The target is a CheW-like domain-containing protein from Ramlibacter, or possibly one domain of it.

Target sequence: MTAVSGTVPPPAQGSAGRGNFVVLRAGTLRLLLPHADVAAAEHIGEAPLGVAQAGIFELEVRGERRAVVALSEQLRPLERFPAGRFVLARLHGGEASFAWDEVRVLIDAAVEARPLPPAMRGAGSPIDGYVQLGEELLLCATAPRVLAYAAGAGDLT

Starting minibinder: MTKEERKEKLKKAFDKFIEKNYSKEKSPEVREKLAEAIKSKEEIFKDDDIDEVLEKLIEKLVKLFD

Co-folded model of the target and the binder:
Amino acid sequence: MTAVSGTVPPPAQGSAGRGNFVVLRAGTLRLLLPHADVAAAEHIGEAPLGVAQAGIFELEVRGERRAVVALSEQLRPLERFPAGRFVLARLHGGEASFAWDEVRVLIDAAVEARPLPPAMRGAGSPIDGYVQLGEELLLCATAPRVLAYAAGAGDLT
Amino acid sequence: MTKEERKEKLKKAFDKFIEKNYSKEKSPEVREKLAEAIKSKEEIFKDDDIDEVLEKLIEKLVKLFD
Repeated sequence: MTAVSGTVPPPAQGSAGRGNFVVLRAGTLRLLLPHADVAAAEHIGEAPLGVAQAGIFELEVRGERRAVVALSEQLRPLERFPAGRFVLARLHGGEASFAWDEVRVLIDAAVEARPLPPAMRGAGSPIDGYVQLGEELLLCATAPRVLAYAAGAGDLT
Repeated sequence: MTKEERKEKLKKAFDKFIEKNYSKEKSPEVREKLAEAIKSKEEIFKDDDIDEVLEKLIEKLVKLFD
């Protein structure tokens, strides 16, 4: 397409175009982040037991103690570890590892991100765009914004 | 649930979303953003049939920010 005059709105920052991405799923929420924002995923063999301490679970992975956070579909730290989350991925800029329902790496992918309509933008929102990829709706985000949003959602912090 | 009932449910959820995001500030800048948000909402819901992608997006965002 050579005449791009106003037919496609500019993508939100940190999203869109050809590149490497990671899809992170928490329940029905699917986030699309630049690959550089996410550390390599690792599989855990066993879920943490008990309830979180201030939103943080501790478990041992390969002989090392790890602080683990499980986010809800609202990107809120959970008090109970969700069933079936056996994949950890750390968001760069934070120290805790996040447990996800799914972590999928997209290499050299062409995505067409679109900005959120103004009606859907929220103050401090981690989401700055969306992509329809096949039947999946992915919400574009960046690690700093997700980390800030999850930390701010902790209320009494 | 009929299409009309689902559309009305989505509108109500969207209204709550807009109110939540603009309820705490009254500056002129927030008033301008609110006007843009209302106009954007009217554009999304102007037809009886909402684009399927936008419908999914509304549902996801309302749920995320609930």

All structures here, and all verdicts on whether a swap helps, harms or preserves binding, come from computation rather than measurement.

## Step 1

What does F17Y+K41Y do to the starting binder? The pair is predicted to be neutral. In helix 1, F17 lies against target M120 and R121. Tyrosine keeps the M120 contact and trades the other for hydrogen bonds to the backbone of target M120 and G122, perhaps an even exchange. Position 41 only grazes target A119 either way. Neither swap is kept.

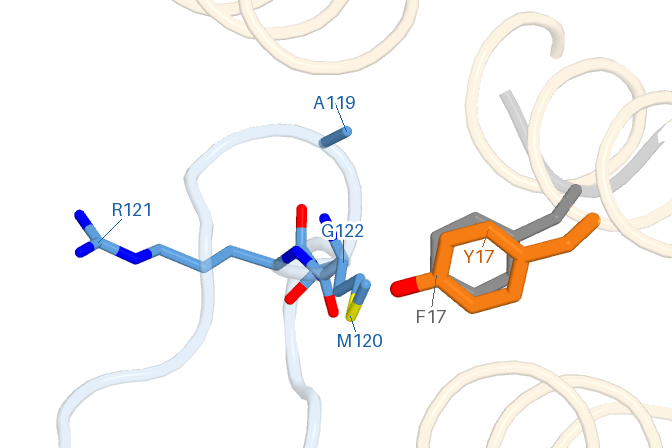
F17Y beside target M120, R121 and G122, with the old side chain gray, the new one orange and target residues blue. Throughout, dashed lines are the polar contacts of just the one model drawn; the text counts only contacts that most of the models share.

## Step 2

How does N21F fare? It is predicted to impair binding severely and is dropped. N21, in helix 1, rests against target G122, but the variant cannot be placed reliably on the target. A large ring may not fit so near this loop's backbone.

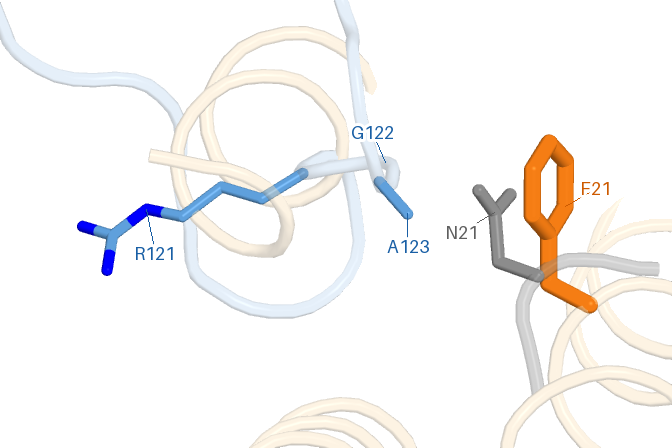
N21F overlaid on the earlier design's pose, near target R121, G122 and A123.

## Step 3

What happens with S40K in helix 2? Predicted binding hardly changes, so serine stays. S40 touches target P118 and A119 and hydrogen-bonds to the A119 backbone, whereas lysine retains only P118. Other contacts shift, with binder F17 and N21 reaching target L156, which may compensate.

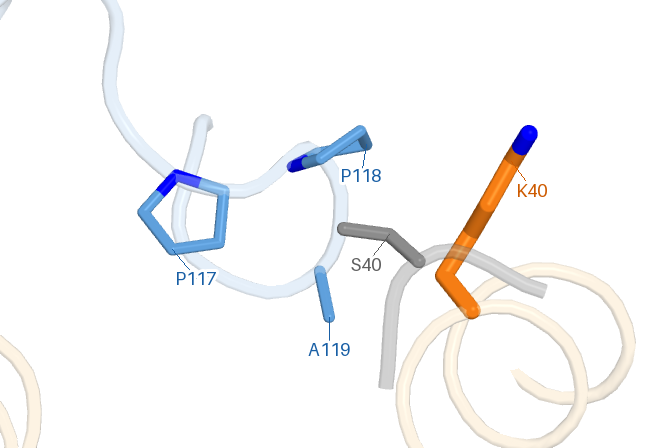
S40K with target P117, P118 and A119.

## Step 4

What follows from L54M+L61I in helix 3? This variant is predicted to bind better and becomes the best design so far. L54 only brushes target P117, M120 and Y130, while methionine settles against P117. Position 61 contacts target M120 before and after, and binder I58 loosens its contact there. The flexible methionine may fill the hydrophobic surface better, but neither swap can be credited alone.

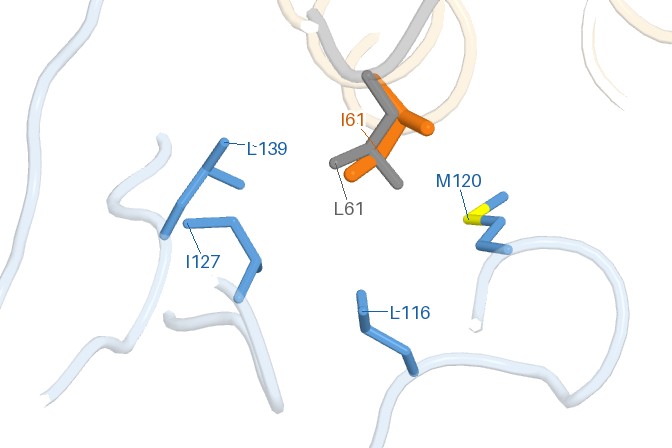
L61I among target L116, M120, I127 and L139.

## Step 5

How does A37L+D66H compare with the best design so far? By the model, it is much less likely to bind, and it is discarded. A37 in helix 2 skims target P118 and A119, and the terminal D66 skims target Q74. The variant has no trustworthy pose. Leucine might crowd the target, though either swap could be responsible.

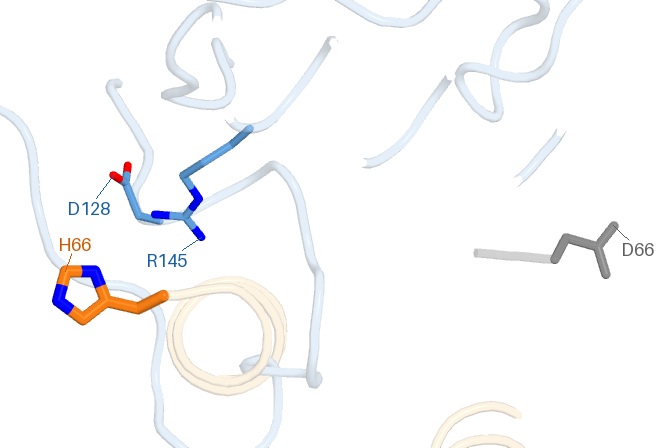
D66H superimposed on the earlier design's pose, near target D128 and R145.

## Step 6

What is the effect of F65M at the end of helix 3? It is predicted to be strongly deleterious, so F65 remains. The ring covers target S125, P126 and Y149, but methionine reaches only S125. Binder E36 also leaves target P118, and binder K63 loses a hydrogen bond to target T28. This particular design seems to depend on the ring's broad contact.

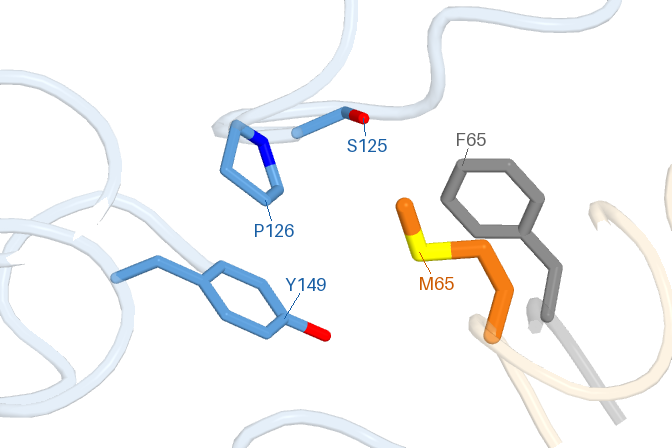
F65M with target S125, P126 and Y149.

## Step 7

What about E55L in helix 3? The prediction is neutral, and the swap is not kept. Neither side chain has a lasting target contact, so the added hydrophobic surface presumably has nothing to bind.

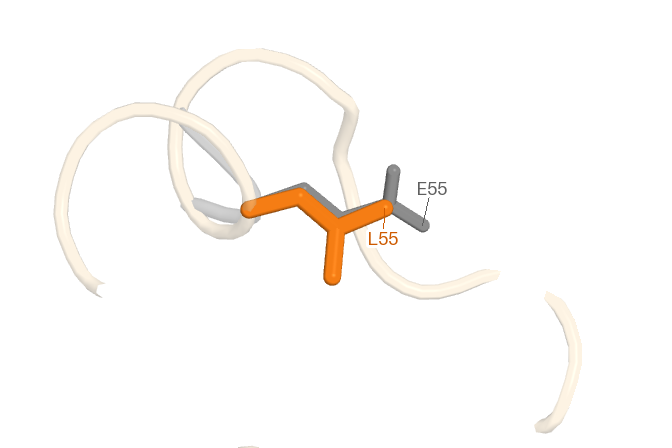
E55L, with no target residue close enough to draw.

## Step 8

Where does I58T in helix 3 lead? The design is predicted to bind far worse and is set aside. Threonine actually contacts target M120 more than isoleucine does, while binder Y22 loses a hydrogen bond to the backbone of target R121. The local contacts do not explain so large a drop.

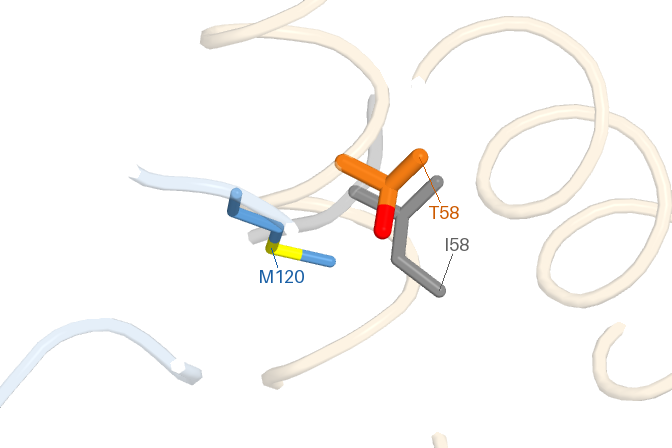
I58T beside target M120.

## Step 9

What does A37L+F65H do? The pair is predicted to impair binding greatly and is rejected. No dependable pose shows what replaces A37's light touch on target P118 and A119, or F65's contacts with target S125, P126 and Y149. Sharing A37L with step 5 makes that swap suspect, but the more polar histidine could also contribute.

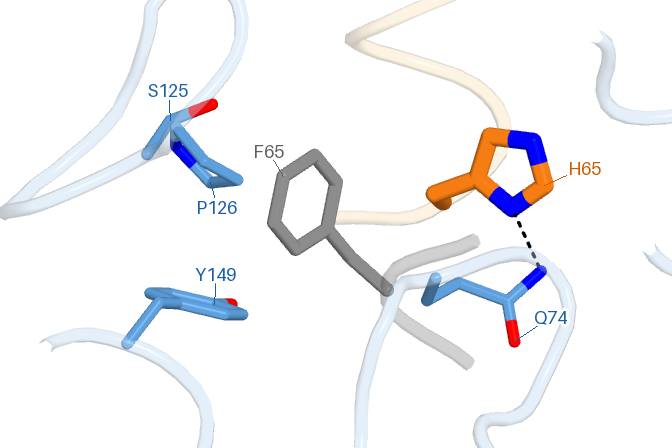
F65H near target Q74, S125, P126 and Y149.

## Step 10

How does K41A+F65Y perform? Binding is predicted to hold steady, and the pair is not adopted. Tyrosine preserves the ring's contacts with target P126 and Y149 and hydrogen-bonds to target S125, so a hydroxyl appears tolerable here. Position 41 remains marginal to target A119, which binder A37 now contacts.

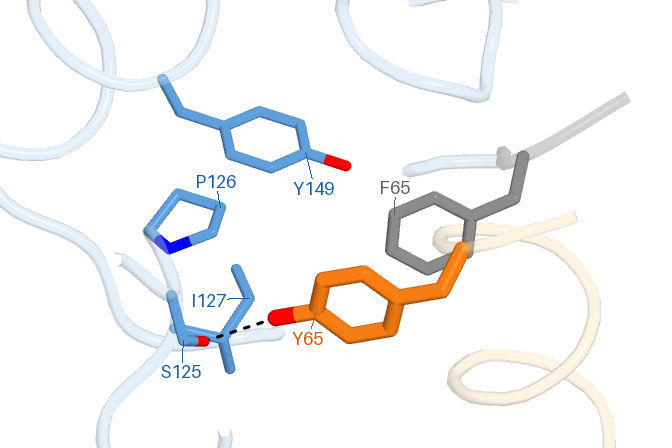
F65Y with target S125, P126, I127 and Y149.

## Step 11

What comes of F14L in helix 1? It is predicted to be highly beneficial and gives the new best design so far. F14 touches target A119 and M120, while leucine touches only A119. Yet binder I18 now reaches A119, and binder M54 and I58 both meet M120. The smaller side chain probably lets its neighbors close around these target residues.

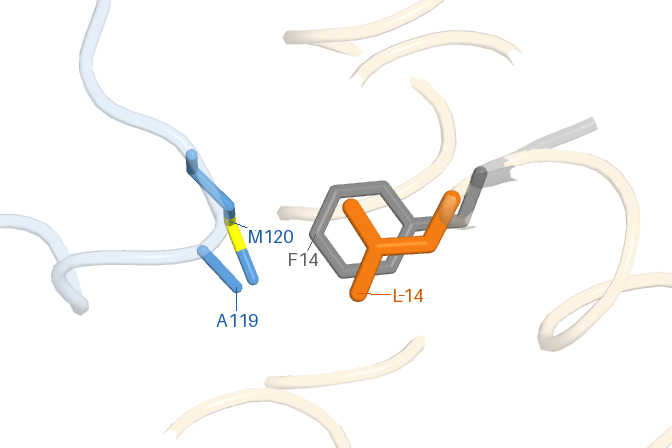
F14L beside target A119 and M120.

## Step 12

What does E32K+F65M do with L14 in place? The pair is predicted to be neutral and is left out. Position 32, in helix 2, has no stable target contact with either charge. Methionine again loses target P126 and Y149, but binder I61 gains target I127 and binder N21 gains target G122, possibly offsetting the loss.

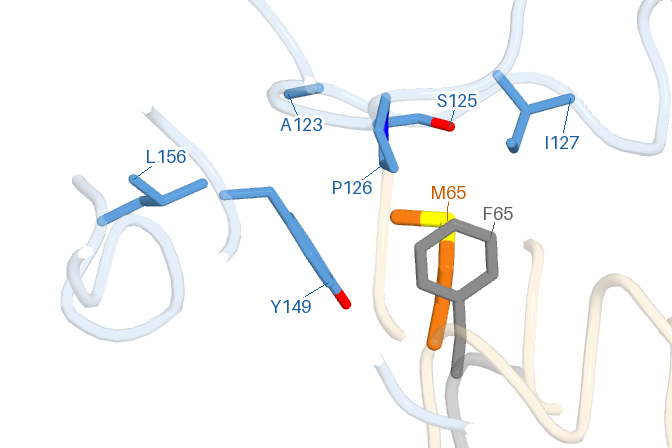
F65M near target A123, S125, P126, I127, Y149 and L156.

## Step 13

How does S40I fare? The model makes binding much less likely, so serine is retained. Isoleucine still touches target P118 and A119 but cannot make serine's hydrogen bond to the A119 backbone. Lysine lost that bond harmlessly in step 3, albeit in an earlier design, so isoleucine's rigid, branched bulk may be the greater problem.

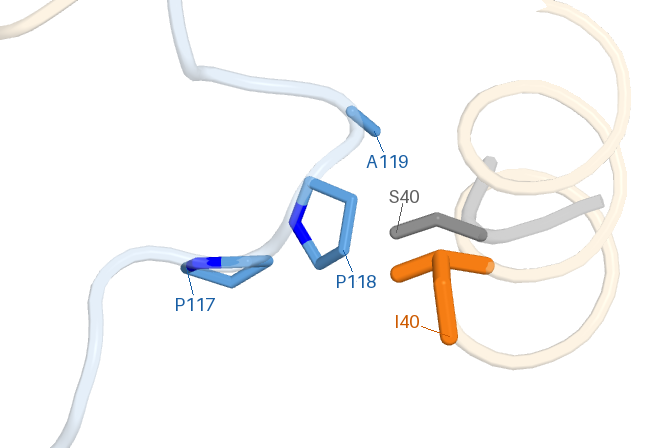
S40I with target P117, P118 and A119.

## Step 14

What happens with E4K in helix 1? Predicted binding is essentially unchanged, and E4 stays. Neither residue steadily contacts the target, which probably explains why reversing the charge matters little.

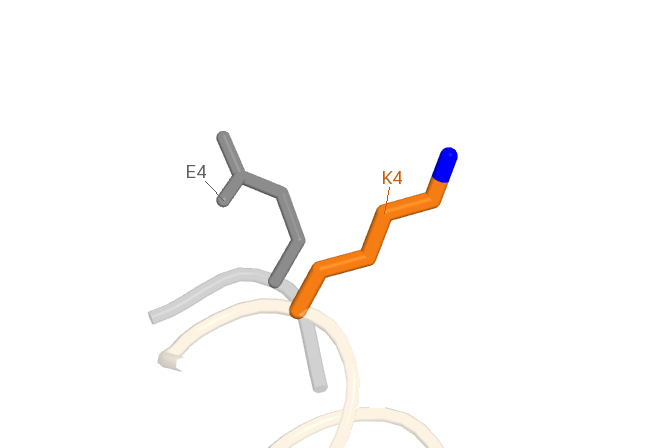
E4K, with no target residue within drawing range.

## Step 15

What does F65M do alone in the best design so far? It is predicted to be neutral and is not carried forward. Methionine keeps target S125 and gives up P126 and Y149, while binder I61 picks up target I127. The design differs from that of step 6 only by F14L, suggesting that better packing elsewhere makes the ring dispensable.

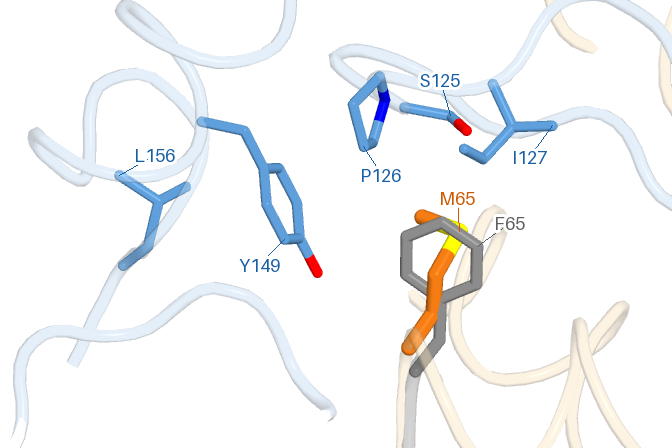
F65M near target S125, P126, I127, Y149 and L156.

## Step 16

And what does I58T do alongside L14? The variant is predicted to bind about equally well, so I58 stays. Threonine scarcely reaches target M120, which isoleucine contacts. Binder M54 shifts from M120 to target Y130, and binder V53 leaves target Q132. Compared with step 8, L14 again seems to cushion a swap.

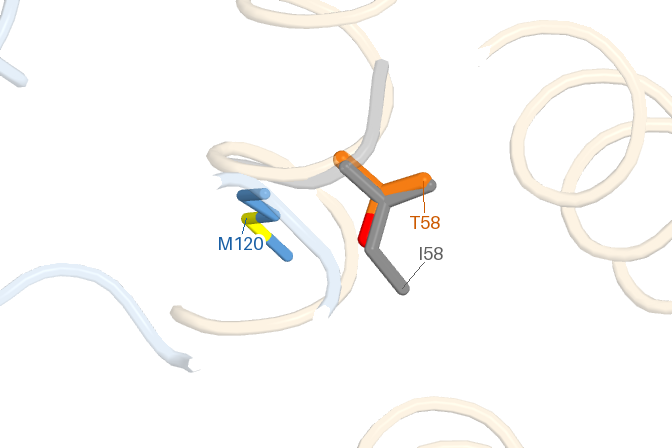
I58T next to target M120.

## Step 17

What is the result of Y22F+K60A? The pair is predicted to be neutral and is not kept. In helix 1, phenylalanine leans on target R121, which tyrosine only grazes. In helix 3, A60 contacts target L139 where K60 contacted L137. Binder L14 and I18 lose target A119, and binder M54 loses target M120, so gains and losses may cancel.

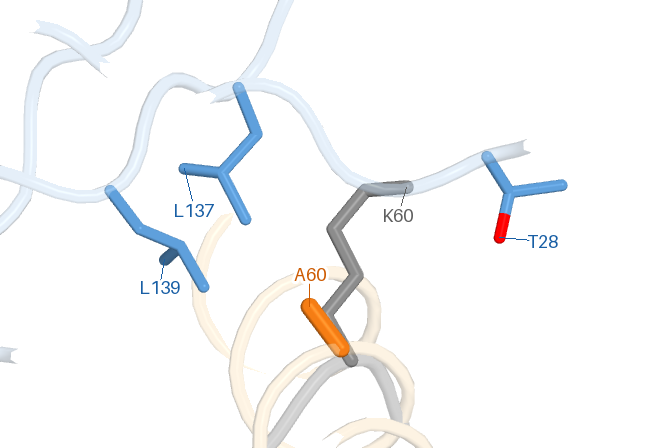
K60A with target T28, L137 and L139.

## The overall best design

The best design carries F14L+L54M+L61I. It is predicted to bind far better than the starting binder, with a confidently modelled interface.

Final sequence: MTKEERKEKLKKALDKFIEKNYSKEKSPEVREKLAEAIKSKEEIFKDDDIDEVMEKLIEKIVKLFD

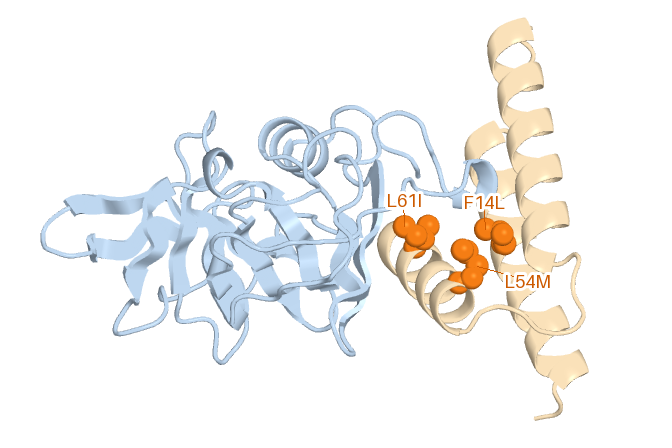
The final complex, with the target pale blue, the binder pale orange and side chains that differ from the start as orange spheres.

## What this target wants

The predictions favor close hydrophobic packing around target L116 to M120. Binder M54, L57, I58 and I61 gather around M120 from helix 3, joined by F17 from helix 1, while L14 and I18 cover A119. Leucine is clearly preferred to phenylalanine at position 14, and M54 and I61 are supported as a pair.

On helix 2, the predictions favor keeping the small, polar S40 against the target A119 backbone, although lysine is tolerated in the starting design. Position 65 is safest as phenylalanine or tyrosine against target P126 and Y149. Binder K63 forms a salt bridge with target E73, and binder L64 lies against target L75 and I127, but neither position is varied.

The predictions argue against phenylalanine at 21, isoleucine at 40 and, less certainly, leucine at 37. Methionine at 65 and threonine at 58 are tolerated with L14 but costly with F14. The swaps tried away from the interface, at 4, 32 and 55, offer no predicted gain.